# Nanobody variants against a MarR family transcriptional regulator

Target, a MarR family transcriptional regulator: MAAKESKKGKARGGGIRVRRAYDPPEPEDGARVLVDRLWPRGLAKEDAQLDEWCKDVAPSAELRKWYGHEEERFAEFAERYRGELAEGAAAAAVERLRELAADGPLTLLTATKEVPRSNAAVLGEVLRGEG

Starting nanobody, numbered sequentially along the chain: DVQLVESGGGLVQPGGSLRLSCAASGRTSSINSMGWFRQAPGKEREFIGAINWPRGRTYYALSEKGRFTISRDNSKNTLYLQMNSLRPEDTAVYYCAAGKFKWSTWAETYDYWGQGTLVTVSS

The two are predicted to dock like this:
Amino acid sequence: MAAKESKKGKARGGGIRVRRAYDPPEPEDGARVLVDRLWPRGLAKEDAQLDEWCKDVAPSAELRKWYGHEEERFAEFAERYRGELAEGAAAAAVERLRELAADGPLTLLTATKEVPRSNAAVLGEVLRGEG
Amino acid sequence: DVQLVESGGGLVQPGGSLRLSCAASGRTSSINSMGWFRQAPGKEREFIGAINWPRGRTYYALSEKGRFTISRDNSKNTLYLQMNSLRPEDTAVYYCAAGKFKWSTWAETYDYWGQGTLVTVSS
């Protein structure tokens, strides 16, 4: 279920990183936001040092299952995922993440092994493109 | 550990107003968000809204139409839900929740829960 903040700020892009949720936290990470629908297997909540678990920007279950992290499907996955990010709860969450990125460094976290072909990588491009 | 106690529920006529309270006690320094959920009979818990506790910023479910307002009293470690223009479909058990994430809209992302307070809006 989506939410919006009671106060709005204009975001400016830049300083957005994408990392694996399993990688050790770094001071340069800034705000640490998990962007997967499911909690990373084997990661204790207290060890993750997350500021936020933003399930609203995760790809739909249908799209995630179709993609299956198949390399040849990534281009279509990215296009369809951008479409999902443009609507409803996901769009509201994208706006809020841009506001976070304007306040300081933002790191998007994913359990996905191949980060360059992950939902987090696509989301990072979306956030930067309007900064 | 954190204990949450809701109060203020009861019977109210349609169009009426009610203010719910949630007192937090215990090891509250680890709390970064507090919020309200509700559960009508036969339905899943529904997010209403929450507050980022350190900064005091409120946020609400997109379905929320502005009838409900969340506020806090830092001196009493208390979260409030002001409900106006109540309708029979607002009848539910209202739950206070608290957690370590700074922004959370999903019940599974909250760590502590109150026992709930019943709100009945009779037509």

All structures and changes in binding are computational predictions, and none has been checked by experiment.

## Tyr59Asp

Replacing the nanobody's CDR2 residue Tyr59 with aspartate sharply decreases predicted affinity relative to the starting design. Tyr59 has no steady contact with the target, yet the variant cannot be placed reliably, so the contacts do not explain the loss. The ring may support the nanobody's own structure.

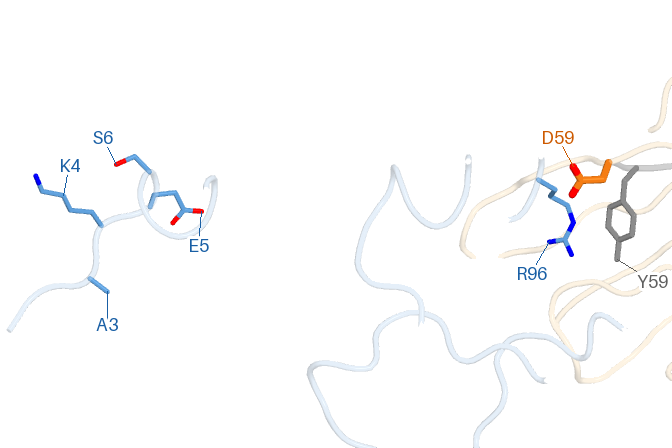
Tyr59Asp, with the old side chain in gray, the new one in orange, and target residues including Lys4, Glu5 and Arg96 in blue. Throughout, dashed lines are the polar contacts of just the one model drawn; a bond that most other predictions lack is treated as absent in the text.

## Glu108Asp

Predicted affinity increases with Glu108Asp in CDR3, and this variant becomes the best design so far. Both side chains form a salt bridge with Lys55, in a target helix. Aspartate is one methylene shorter and may hold the same charge pair with less flexibility.

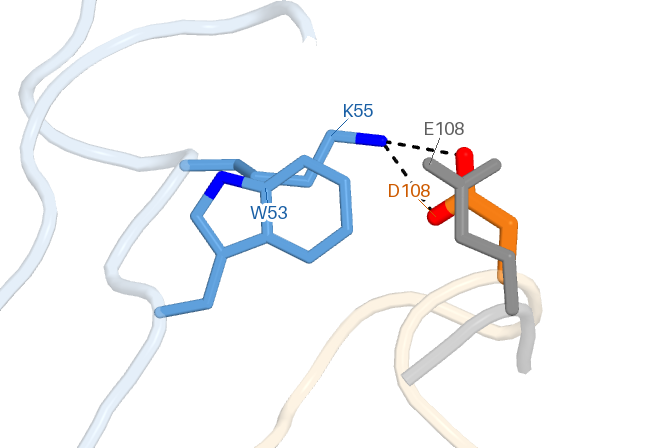
Glu108Asp beside target Trp53 and Lys55.

## Trp106Val

Trp106Val, also in CDR3, causes a large decrease in predicted affinity and is dropped. Tryptophan rests against target Arg37 and Lys55 and hydrogen-bonds to Asp56. Valine has neither the broad ring nor a side-chain donor, which probably explains why no dependable binding mode emerges.

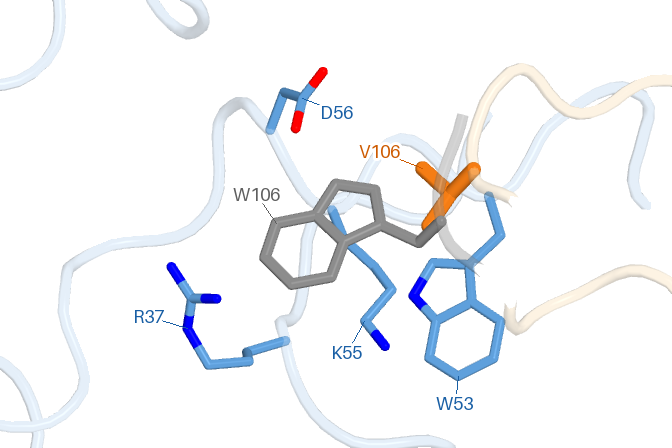
Trp106Val with target Arg37, Trp53, Lys55 and Asp56.

## Lys102Arg+Trp106Ser

Together, the CDR3 mutations Lys102Arg+Trp106Ser greatly decrease predicted affinity. In the best design so far, Lys102 lies against target Asp51, forming a salt bridge and a hydrogen bond between backbones. The variant has no reliably modelled complex. Arginine keeps the charge, so losing the Trp106 ring is the likelier cause, although the effects are not separated.

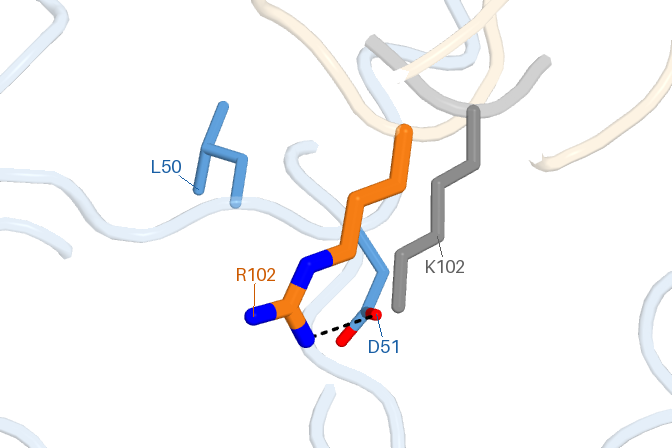
Lys102Arg near target Leu50 and Asp51.

## Phe101Ile+Trp103Tyr

With Phe101Ile+Trp103Tyr in CDR3, predicted affinity decreases steeply. Phe101 nestles among the target's loop residues Trp39, Leu50, Glu52 and Trp53, while Trp103 leans on target Glu52 and Arg96. The smaller replacements may cover this surface poorly, but the variant's placement is uncertain and neither mutation can be blamed alone.

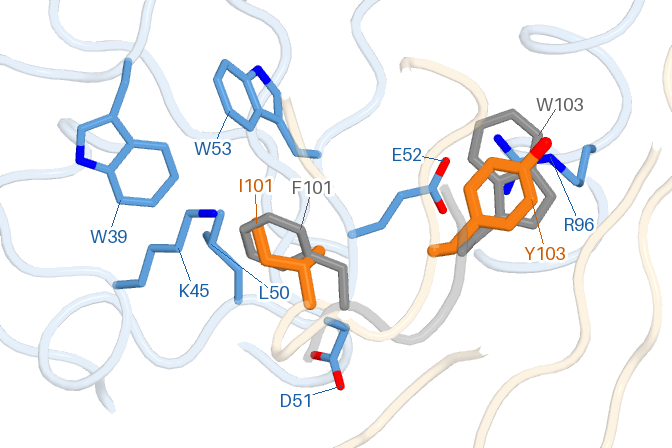
Phe101Ile+Trp103Tyr with target residues including Trp39, Leu50, Glu52, Trp53 and Arg96.

## Phe101Val

Phe101Val on its own strongly decreases predicted affinity, so phenylalanine stays. Without the ring that meets target Trp39, Leu50 and Trp53, the nanobody finds no convincing position. Valine is also hydrophobic, which suggests that this patch needs reach and a flat aromatic face as well.

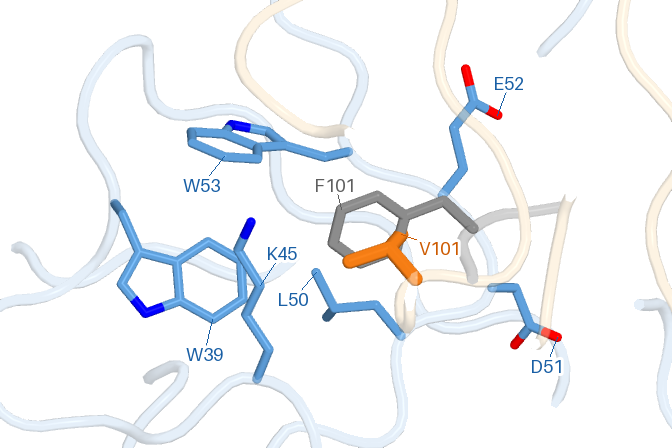
Phe101Val among target residues including Trp39, Leu50 and Trp53.

## Ser33Thr

In CDR1, Ser33Thr increases predicted affinity and is carried forward with Asp108. Neither serine nor threonine touches the target consistently, so the contacts offer no explanation. The added methyl group might help settle the nanobody's loops.

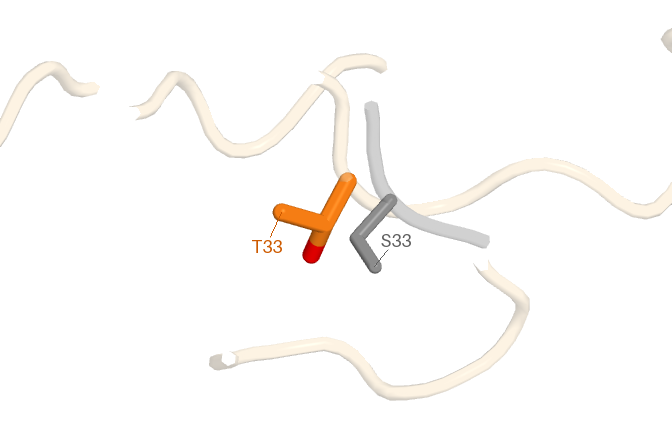
Ser33Thr, with no target residue close enough to be drawn.

## Arg57Thr+Lys100Arg

Combining Arg57Thr in CDR2 with Lys100Arg in CDR3 increases predicted affinity, and both are kept. Position 57 gives up a salt bridge to target Glu99 and gains no lasting contact. Lys100 has no regular partner, whereas Arg100 lies along target Lys45 and forms a salt bridge with Glu46, both in a helix. Arginine's longer reach and broad guanidinium group plausibly allow this, though the pair alone cannot establish which mutation helps.

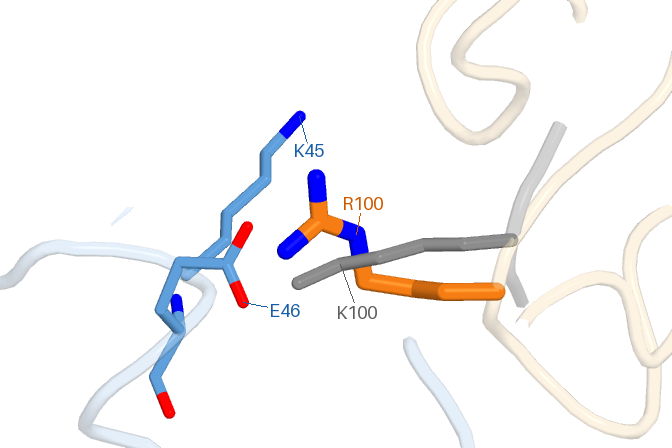
Lys100Arg beside target Lys45 and Glu46.

## Arg100His+Trp106Ser

Arg100His+Trp106Ser in CDR3 brings a large decrease in predicted affinity. The mutations remove the arginine that reaches target Lys45 and Glu46, along with the tryptophan that meets Arg37, Lys55 and Asp56. Histidine is shorter and mostly neutral, and serine is very small, so either could contribute. The modelled complex is too uncertain to show new contacts.

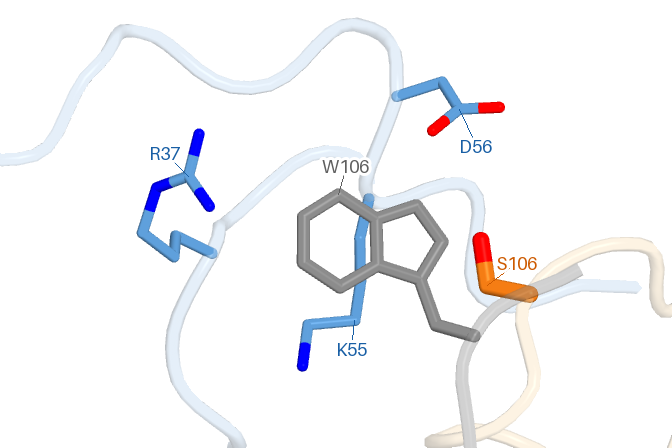
Trp106Ser with target Arg37, Lys55 and Asp56.

## Thr57Arg

Restoring the CDR2 arginine with Thr57Arg leaves predicted affinity essentially unchanged, and Thr57 stays. Neither residue holds a steady target contact here, and the earlier bridge to Glu99 does not return. Since position 57 makes little difference, the gain from Arg57Thr+Lys100Arg most likely comes from Arg100.

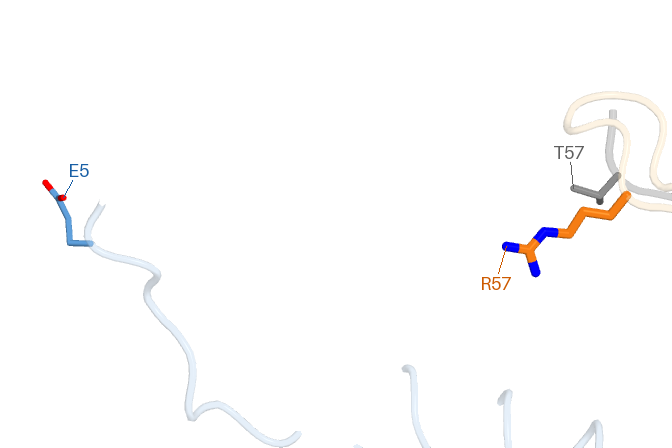
Thr57Arg with target Glu5.

## Tyr59Glu

Predicted affinity decreases sharply with Tyr59Glu in CDR2. As with aspartate, no regular target contact is removed, yet the nanobody's placement becomes unreliable. Both results fit either a structural role for tyrosine or a penalty for negative charge at this position.

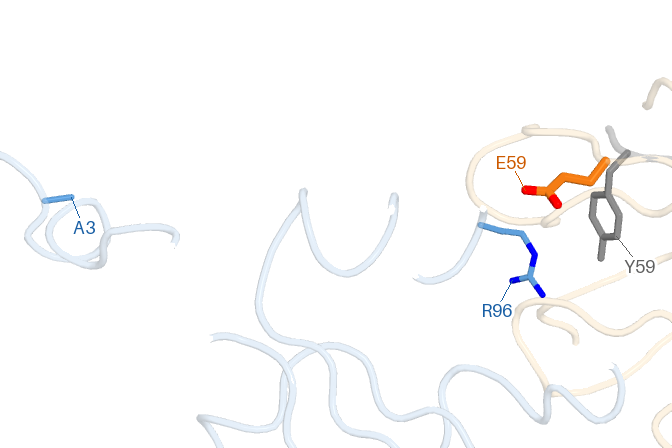
Tyr59Glu with target Ala3 and Arg96.

## Phe101His

The CDR3 mutation Phe101His greatly decreases predicted affinity. In the best design so far, Phe101 touches target Trp39 and the stretch from Leu50 to Trp53, while histidine yields no trustworthy complex. Its ring is aromatic but smaller and more polar, so the patch appears to need size and hydrophobicity together.

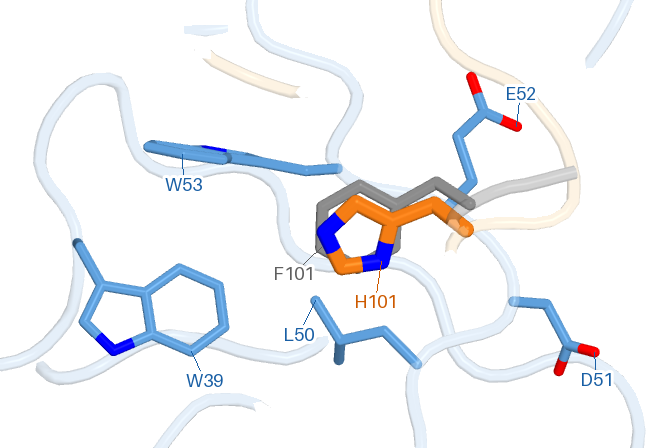
Phe101His among target Trp39, Leu50, Asp51, Glu52 and Trp53.

## Arg55Gly

Arg55Gly in CDR2 increases predicted affinity and joins the best design so far. Position 55 has no consistent target contact before or after. Elsewhere, nanobody Phe101 gains contact with target Lys45, and nanobody Lys102 loses its salt bridge to Asp51. Glycine may let CDR2 relax, but these indirect changes do not clearly account for the gain.

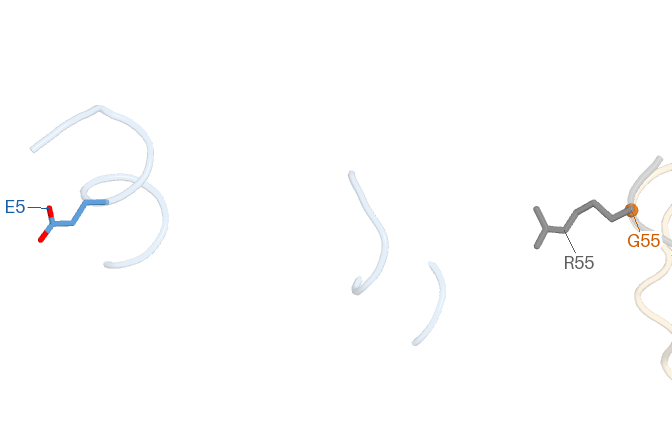
Arg55Gly with target Glu5.

## Trp106Asp

Trp106Asp in CDR3 steeply decreases predicted affinity. Aspartate still touches target Lys55 and forms a salt bridge with it, but the Arg37 contact and the hydrogen bond to Asp56 disappear. Nanobody Phe101 and Lys102 gain contact with target Asp51, including the Lys102 salt bridge, while Phe101 and Asp108 lose their packing against target Lys45 and Lys55, respectively. The added charge pairs seem a poor substitute for the indole ring.

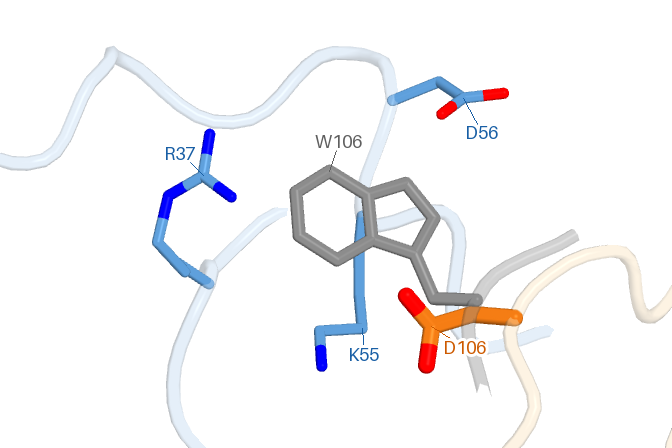
Trp106Asp beside target Arg37, Lys55 and Asp56.

## Trp106Tyr

With Trp106Tyr, predicted affinity again decreases by a wide margin, and tryptophan is retained. Tyrosine lies against target Cys54, Lys55 and Asp56, hydrogen-bonding to the backbone of the latter two and to the Asp56 side chain, but it misses Arg37. The nanobody shifts: Lys102 regains its bridge to target Asp51, while Leu62 leaves target Gly88 and Phe101 leaves target Lys45 and Glu52. The new hydrogen bonds apparently come at the cost of the wider fit.

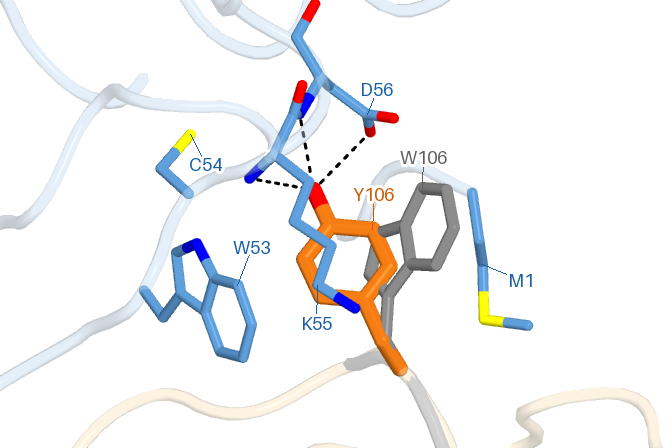
Trp106Tyr, with the old binder laid onto the new pose, near target residues including Cys54, Lys55 and Asp56.

## Ser33Thr+Arg55Gly+Arg57Thr+Lys100Arg+Glu108Asp

The best design overall carries these five mutations. Its predicted affinity is far higher than that of the starting nanobody, and its interface is modelled with confidence.

Final sequence: DVQLVESGGGLVQPGGSLRLSCAASGRTSSINTMGWFRQAPGKEREFIGAINWPGGTTYYALSEKGRFTISRDNSKNTLYLQMNSLRPEDTAVYYCAAGRFKWSTWADTYDYWGQGTLVTVSS

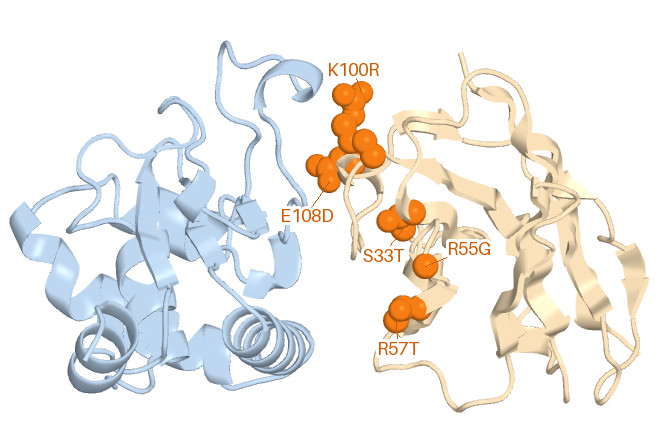
The whole final complex, with the target in pale blue, the nanobody in pale orange, and side chains that differ from the start as orange spheres.

## What the predictions favor

CDR3 carries most of the modelled interface, with two aromatic anchors. The predictions favor phenylalanine at nanobody position 101, against target Trp39, Lys45, Leu50, Glu52 and Trp53. At 106 they favor tryptophan, which spans target Arg37 and Lys55 and hydrogen-bonds to Asp56.

Around these anchors, the preference is for complementary charges of suitable length: arginine at 100 for target Glu46, and aspartate at 108 for target Lys55. Nanobody Lys102 keeps its backbone hydrogen bond to target Asp51, while its salt bridge appears dispensable.

Further contacts come from nanobody Trp103 (to Glu52 and Arg96), Thr105 (to Asp56), Thr109 (to Trp53 and Lys55) and framework Leu62 (to Gly88 and Ala89), though none of these positions is varied alone. Away from direct contacts, the predictions favor threonine at 33 and glycine at 55, and accept threonine or arginine at 57.

The changes to avoid are smaller or more polar side chains at 101 and 106, even aromatic ones, and acidic replacements for Tyr59. In these models, extra salt bridges or hydrogen bonds do not make up for losing Trp106.